The binder covers a surface of the synthetic protein OR486 made of one face of a helix, the loop after it and the strand that follows. Charged side chains surround a small hydrophobic patch, and the strand offers backbone groups for hydrogen bonding. All structures and binding outcomes here come from computation, and none has been measured.

Target sequence: MPSEEEEKRRAKQVAKEKILEQNPSSKVQVRRVQKQGNTIRVELEITENGKKTNITVEVEKQGNTFTVKRITETVGSLEHHHHHH

Starting nanobody, numbered sequentially along its chain: QVKLEESGGGSVQAGGSLRLSCAASGHTSGILTMGWFRQVPGKEREGVARIITSTGSTWYADSVRDRFTISQDNAKNTVYLQMNSLKLEDTAIYYCTLLANDEENDDETKRVWGQGTQVTVSS

This is the structural model for those sequences.
Amino acid sequence: MPSEEEEKRRAKQVAKEKILEQNPSSKVQVRRVQKQGNTIRVELEITENGKKTNITVEVEKQGNTFTVKRITETVGSLEHHHHHH
Amino acid sequence: QVKLEESGGGSVQAGGSLRLSCAASGHTSGILTMGWFRQVPGKEREGVARIITSTGSTWYADSVRDRFTISQDNAKNTVYLQMNSLKLEDTAIYYCTLLANDEENDDETKRVWGQGTQVTVSS
């Protein structure tokens, strides 16, 4: 009986772990979580040395597996994408 | 609240080894990472090693790679830093640290620091 709330919780956990793997000294904070079908978008704010960066992590649910599929970073008025898989 | 208790520091001759320990206690269910930073007086703190507790994934600073090994005992919420082939430049205060989900709101995280442990490497 996996609720949408439980799916979001698991997606948040996977997203935070992935970002901390790539940014070992950072603090992370979840700002928003949206589910669209089997894709859960986790919007994170990363803080490192007082500097804040916004990141969106797309997590795909396949059965009981939650996998990071895309990481997108927003920097000022410019956007660029960091693909993962 | 999560508390960190560190042990294992001290003095050693260059080329020697030391093992640091750091145990987390209190509300430990939300821990995401554990590891160490170090600081030489007058310089910024630098990351040394970190482990993601759920996966065991490790990270090392380039300056310590292949000489230091981080490991964990999840049953005790304890991490260890094995420091081999120590050099004079490894002399610093070593701070155990963790990042954890906030107890009440897992959208937030908190970083907790240990008291610091002096490591001194002499020739």
């Amino acid at each position: 009986m996996p609720s949408e709330e439980e799916e979001k919780r698991r997606a948040k956990q996977v997203a935070k772990e992935k970002i901390l793997e790539q940014n070992p000294s950072s603090k992370v904070q979840v700002r928003r979580v949206q589910k669209q079908g089997n894709t859960i978008r986790v919007e994170l704010e990363i803080t490192e040395n007082g500097k804040k960066t916004n990141i969106t992590v797309e997590v795909e649910k396949q059965g009981n597996t939650f996998t990071v599929k895309r990481i997108t970073e927003t920097v000022g008025s410019l956007e660029h994408h960091h693909h993962h898989h | 609240q999560v508390k960190l208790e560190e042990s294992g520091g001290g003095s050693v001759q260059a080329g020697g080894s030391l093992r640091l320990s750091c145990a987390a206690s209190g509300h430990t269910s939300g821990i995401l990472t554990m590891g160490w930073f170090r600081q030489v007086p007058g310089k910024e703190r630098e990351g040394v090693a970190r482990i993601i507790t759920s996966t065991g994934s490790t990270w090392y600073a380039d300056s310590v790679r292949d000489r230091f090994t981080i490991s964990q005992d999840n049953a005790k919420n304890t991490v260890y830093l094995q420091m081999n082939s120590l050099k004079l430049e490894d002399t610093a205060i070593y701070y155990c640290t963790l990042l954890a989900n906030d107890e009440e709101n897992d959208d937030e995280t908190k970083r907790v620091w240990g008291q610091g442990t002096q490591v001194t490497v002499s020739s």

The binder's CDR1 and CDR2 loops meet the target helix around Glu17, Leu20 and Glu21, while CDR3 reaches target Lys12, Lys16 and the strand. Every change is made in the binder, and each mutant is compared with its parent, the best design so far.

In CDR2, Ser54 hydrogen-bonds to target Glu17 and Trp59 rests on target Pro24. In CDR3, Thr109 touches target Val28 and bonds to its backbone. What happens to binding with S54F, W59R and T109A?

Prediction: It likely drops sharply. No reliable complex emerges, so the parent stays. Alanine and phenylalanine lack the old hydroxyls, and arginine replaces a broad ring; any of these losses could matter.

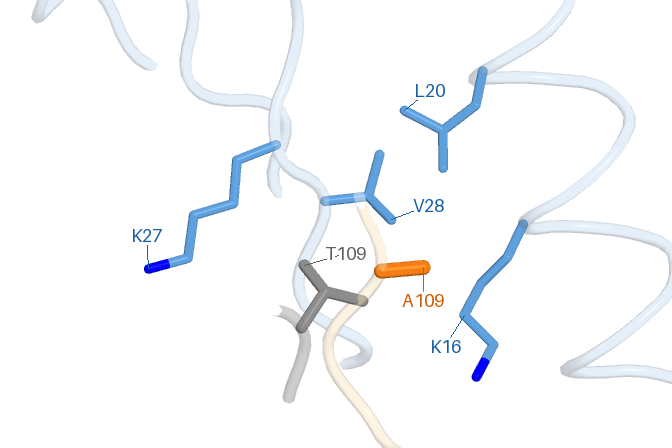
T109A near target Lys27 and Val28, with the old side chain gray, the new one orange and target residues blue. Only one of the repeated predictions is pictured each time, with dashes for its possible hydrogen bonds; the text follows the consensus of the predictions, so the two can differ.

Leu32 in CDR1 lies against target Leu20, and Glu108 in CDR3 against target Gln29. Do L32F and E108T leave binding better or worse than the parent's?

Prediction: Far worse. The mutant cannot be placed with confidence. Phenylalanine may crowd the helix, or threonine may be too short to reach its partner.

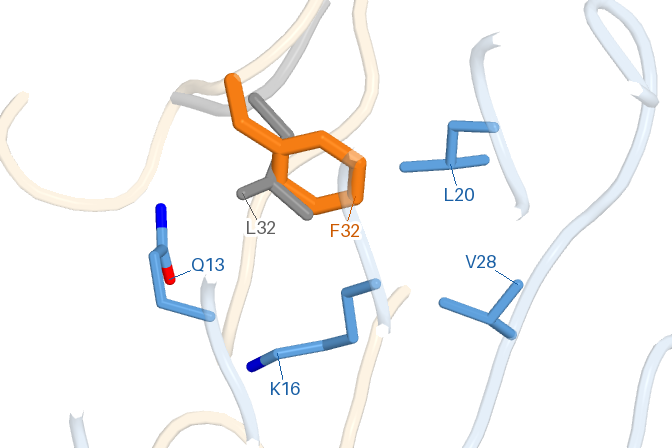
L32F overlaid on the parent's pose, near target Lys16 and Leu20.

S54R replaces the serine bonded to target Glu17, while N105D alters a CDR3 residue with no lasting target contact. Does this pair favour binding or disfavour it?

Prediction: It favours binding, and the mutant becomes the parent. Arg54 lies against target Glu17 and forms a salt bridge with it, while binder Thr109 gains a backbone hydrogen bond to target Lys27. Asp105 still has no steady partner, so the new charge pair is the likelier cause, though it is not tested alone.

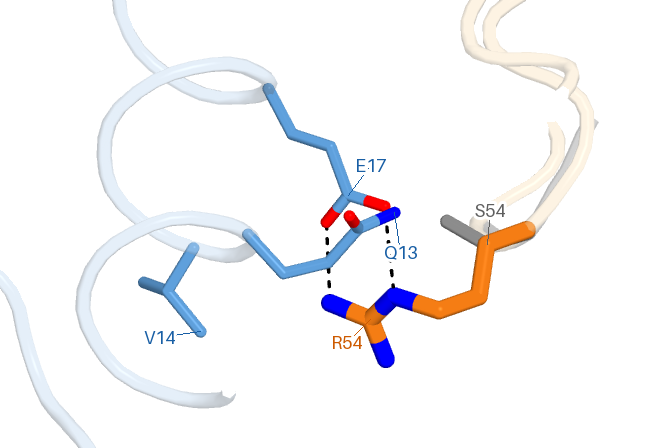
S54R beside target Gln13, Val14 and Glu17.

Arg54 now pairs with target Glu17, and Asn101 in CDR3 hydrogen-bonds to target Lys16. Would a mutant with R54K and N101D bind better or worse than the parent?

Prediction: Much worse, with no dependable binding geometry. Both new charges look complementary to the target, so side-chain shape or hydrogen-bonding pattern may matter more than charge alone.

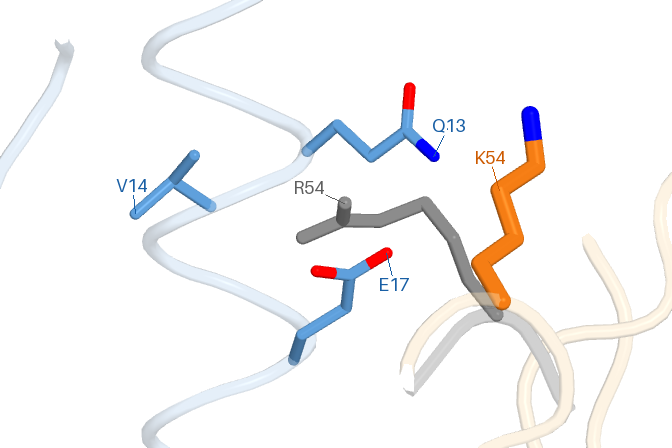
R54K beside target Gln13, Val14 and Glu17.

Binder Thr28 in CDR1 has no steady contact. Asp106 in CDR3 makes a salt bridge to target Lys12 and, through its backbone, a hydrogen bond to target Lys16. Do T28I and D106E undermine what the parent does well?

Prediction: No, the mutant keeps pace, though it is not carried forward. Ile28 also lacks a partner, and Glu106 keeps the backbone bond but loses the salt bridge, suggesting that the bridge is dispensable in this setting.

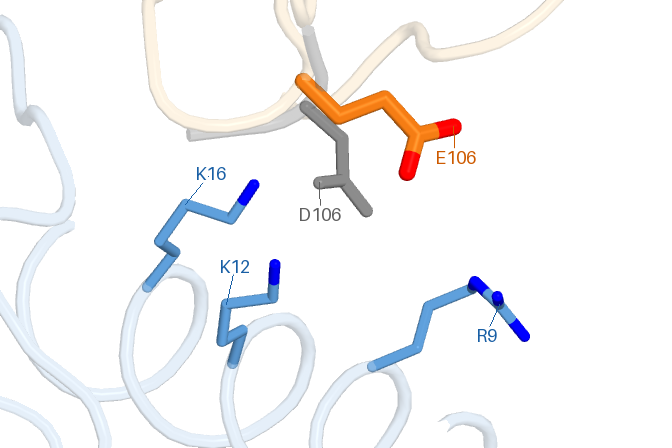
D106E with target Arg9, Lys12 and Lys16.

In CDR3, Leu99 touches target Leu20 and Lys27, and Glu108 hydrogen-bonds to target Gln29. Asp107 forms a salt bridge with target Lys12 and lies against target Val30, bonding backbone to backbone. What happens to binding with L99Y, D107K and E108D?

Prediction: It likely falls steeply, and no trustworthy pose is found. Lysine could repel target Lys12, tyrosine could be too bulky, and aspartate shortens the reach toward target Gln29.

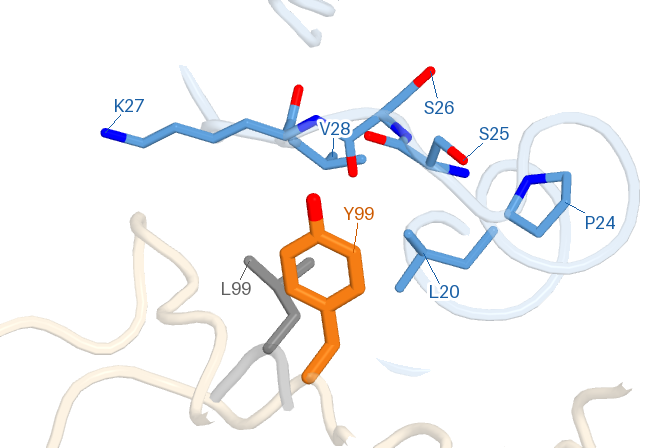
L99Y among target Leu20, Pro24 and Lys27.

R54Q and D106L replace the residues that form salt bridges with target Glu17 and Lys12, respectively. Is binding left better or worse?

Prediction: Far worse. The binder's placement becomes uncertain. Neutralising both positions may remove too much attraction to the helix, although neither change can be blamed individually.

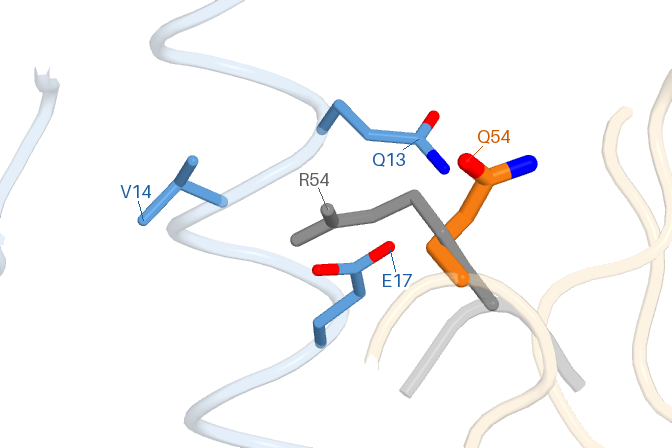
R54Q near target Gln13, Val14 and Glu17.

Binder Leu32 touches target Leu20, and binder Asn101 bonds to target Lys16. Does combining L32F with N101D favour binding or disfavour it?

Prediction: It strongly disfavours binding, leaving no convincing complex. Each change has already appeared in a poorly faring mutant, hinting that this spot resists a bulky ring or an added charge, but neither is isolated.

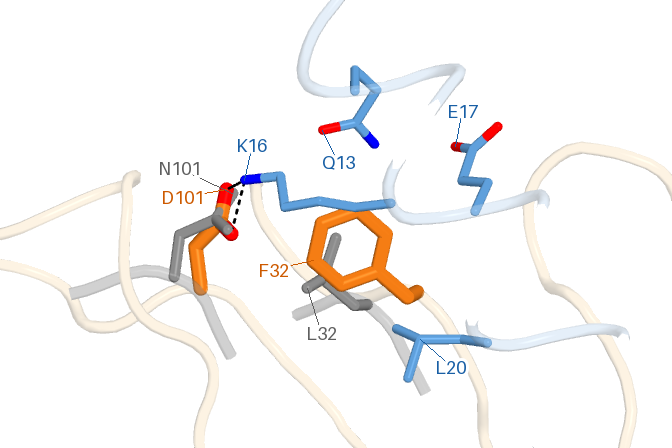
L32F and N101D facing target Lys16, Glu17 and Leu20.

In CDR3, Asp107 engages target Lys12 and Val30, Glu108 bonds to target Gln29, and Arg111 bonds to the backbone of target Ser26. Would a mutant with D107I, E108Y and R111L bind better or worse?

Prediction: Much worse than the parent. Ile107 keeps the contacts with target Val30 but loses the salt bridge, Tyr108 merely leans on target Gln29, and Leu111 has no steady contact. Binder Thr109 also loses its bond to target Lys27. Extra packing by binder Arg50 and Asp106 apparently cannot offset these polar losses.

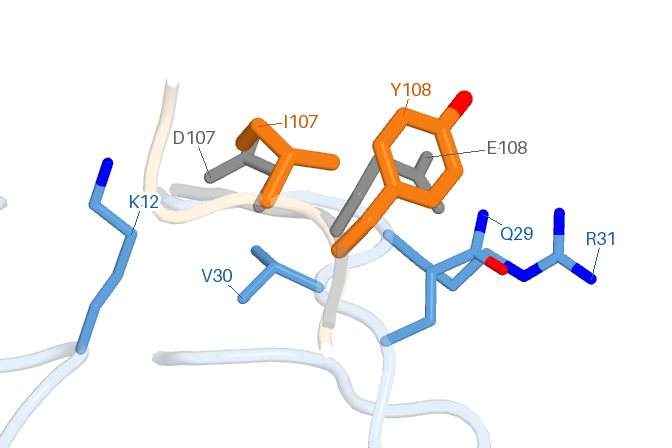
D107I and E108Y with target Lys12, Gln29, Val30 and Arg31.

Arg50 in CDR2 hydrogen-bonds to the backbone of target Glu21, while binder Leu32 sits on target Leu20. Do L32I and R50P undermine the parent's binding?

Prediction: No, binding holds about level, and the parent is retained. Ile32 touches target Lys16 as well as Leu20, and Pro50 settles against target Pro24. New packing may compensate for the missing hydrogen bond.

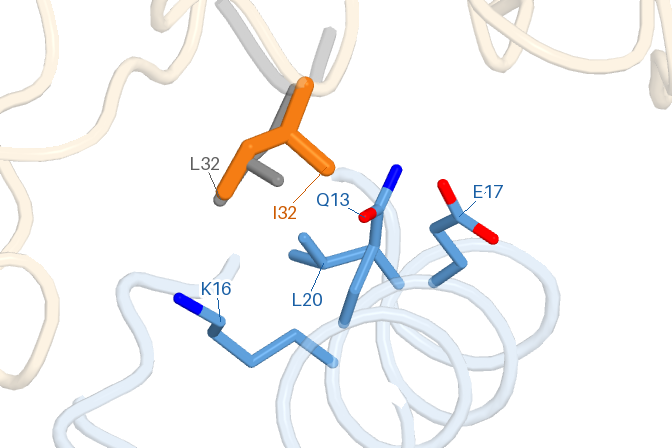
L32I near target Lys16, Glu17 and Leu20.

Binder Arg54 pairs with target Glu17, and binder Asp107 with target Lys12 while also holding target Val30. What happens to binding with R54I and D107V?

Prediction: It likely goes down a long way, with no reliable docking arrangement. These branched hydrophobic side chains cannot form salt bridges, which plausibly loosens CDR2 and CDR3 together.

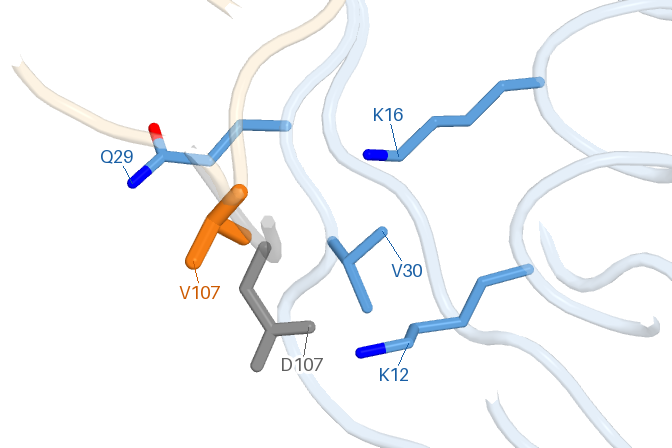
D107V beside target Lys12, Gln29 and Val30.

Binder Glu108 bonds to target Gln29, and its neighbour Thr109 to target Lys27 and Val28. Do E108N and T109K leave binding better or worse?

Prediction: Far worse, and the bound position is unresolved. Lysine removes threonine's hydroxyl and brings positive charge near target Lys16 and Lys27, which may disturb the strand pairing. The shorter asparagine could contribute too.

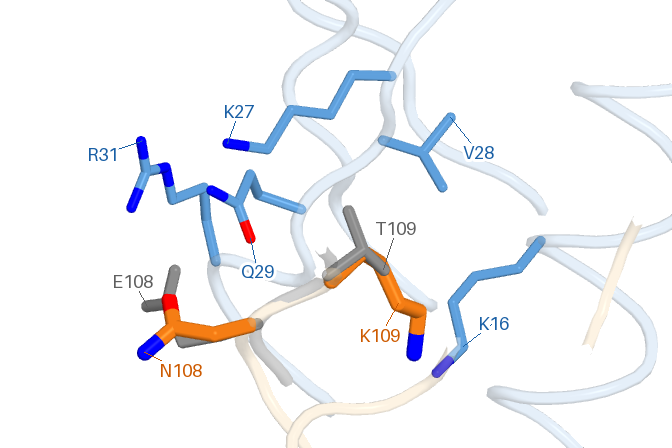
T109K and E108N overlaid on the parent's pose, near target Lys27, Val28 and Gln29.

In CDR2, Ile52 lies across target Glu17 and Glu21, and Arg54 pairs with that same Glu17. Binder Thr109 holds the target strand. Do I52L, R54L and T109V favour binding or disfavour it?

Prediction: They heavily disfavour it, and no credible complex forms. Valine mimics threonine's shape without its hydroxyl, and Leu54 carries no charge, so lost polar contacts are a reasonable guess. Reshaping position 52 may add to the cost.

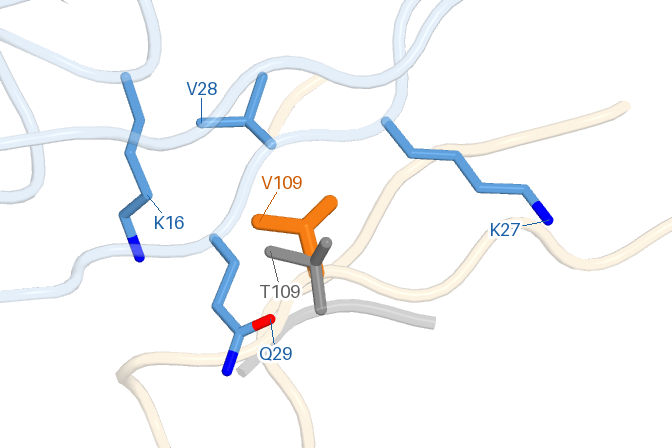
T109V alongside target Lys16, Lys27 and Val28.

In CDR2, Arg50 and Ser57 both hydrogen-bond to target Glu21, the arginine to its backbone. Binder Asp107 engages target Lys12 and Val30. Would a mutant with R50P, S57N and D107Y bind better or worse?

Prediction: Better, and it becomes the parent. Tyr107 gives up the salt bridge but spreads over target Lys12, Val30 and Val33, keeping the backbone pairing. Pro50 meets target Pro24, and Asn57 bonds to target Glu21. Binder Leu32 and Asp106 gain packing, while Thr109 loses its bond to target Lys27. The aromatic ring's wider coverage may explain the gain, though the changes are not separated.

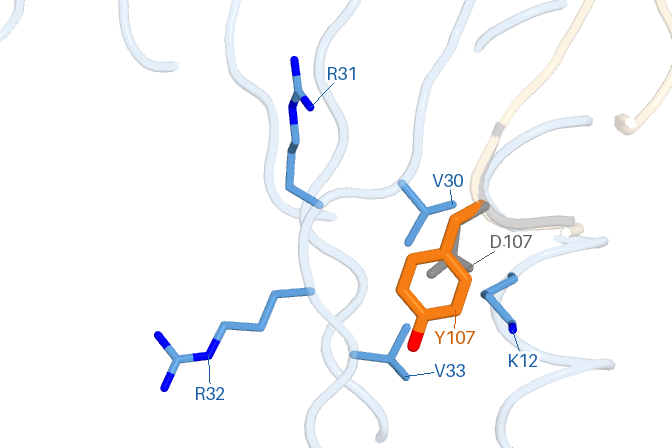
D107Y with target Lys12, Val30 and Val33.

Binder Pro50 rests on target Pro24. Binder Asp106 lies against target Lys12, pairs with its charge and bonds to target Lys16. Do P50M and D106Q undermine what this parent does well?

Prediction: Yes, severely. Met50 still reaches target Pro24, but Gln106 only grazes the lysines. Binder Tyr107 loses target Lys12 while gaining Arg31. Since Glu106 is tolerated earlier without a salt bridge, losing the negative charge or the backbone bond may be the greater problem, and methionine could share the blame.

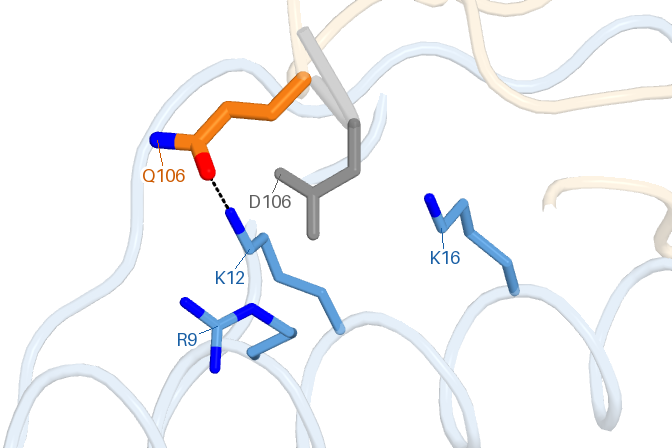
D106Q near target Arg9, Lys12 and Lys16.

Binder Asp106 holds target Lys12 and Lys16, while binder Thr109 touches target Val28 and bonds to its backbone. What happens to binding with D106E and T109N?

Prediction: It likely drops greatly, with no well-defined pose. The earlier tolerance of D106E casts suspicion on asparagine, which may fit the strand poorly, but that comparison involves a different parent.

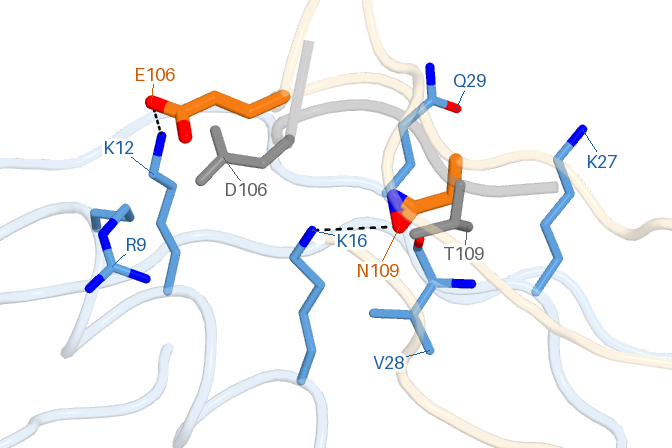
D106E and T109N with target Lys12, Lys16 and Val28.

Binder Pro50 touches target Pro24, and Glu104 in CDR3 has no steady partner. Do P50R, which restores the starting arginine, and E104D leave binding better or worse?

Prediction: Better, and both changes are kept. Arg50 retains contact with target Pro24 and hydrogen-bonds to the backbone of target Leu20, while Asp104 stays unengaged. Binder Asn57 and Tyr107 gain packing on target Glu21 and Arg31, respectively, and binder Thr109 regains its bond to target Lys27, though some other contacts lapse. Arginine's mix of packing and bonding may help, but its earlier replacement alongside L32I costs little, so context or Asp104 may matter.

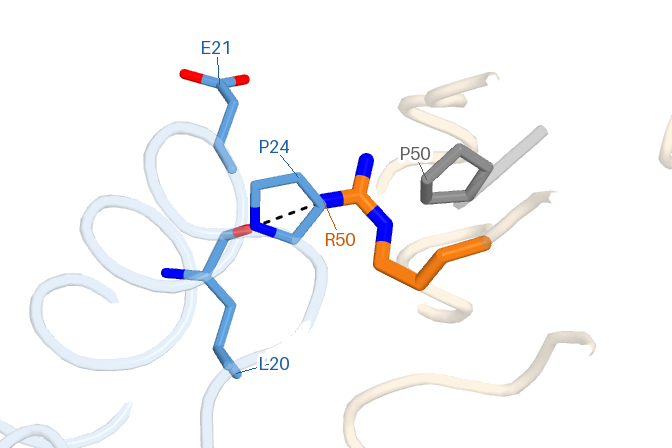
P50R beside target Leu20, Glu21 and Pro24.

This mutant is the best design overall and is predicted to bind far better than the starting nanobody. It carries S54R, S57N, E104D, N105D and D107Y.

Final sequence: QVKLEESGGGSVQAGGSLRLSCAASGHTSGILTMGWFRQVPGKEREGVARIITRTGNTWYADSVRDRFTISQDNAKNTVYLQMNSLKLEDTAIYYCTLLANDEDDDYETKRVWGQGTQVTVSS

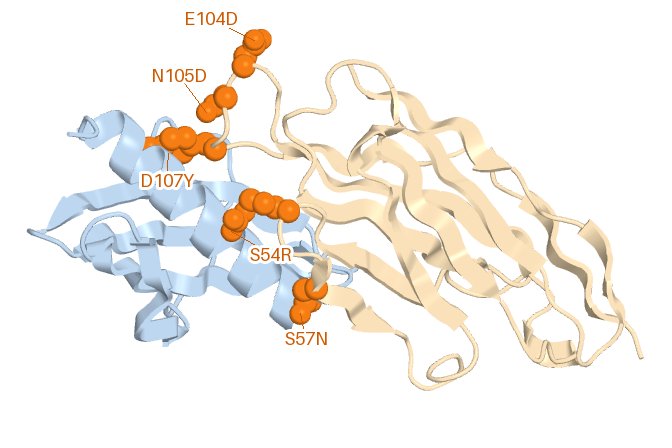
The final complex, with the target pale blue, the binder pale orange and side chains that differ from the start as orange spheres.

The predictions favour a binder that holds the helix and strand together. On the helix side, that means arginine at binder position 54 facing target Glu17, asparagine at 101 facing target Lys16, and moderately sized aliphatic residues at 32, 52 and 99 around target Leu20. Binder Arg50 and Trp59 cover target Pro24, with proline also tolerated at 50.

Toward the strand, they favour an acidic residue at binder position 106 near the target lysines, and tyrosine at 107 over the target valines with its backbone pairing intact. Binder Glu108, Thr109 and Arg111 supply hydrogen bonds along the strand and adjoining loop, and Glu108 also forms a salt bridge with target Arg31. Because every mutant combines changes, the cautions are inferences: avoid bulky rings at 32 and 99, aspartate at 101, a neutral residue at 106, lysine at 107 or 109, and hydrophobic swaps that remove polar contacts without adding broader packing.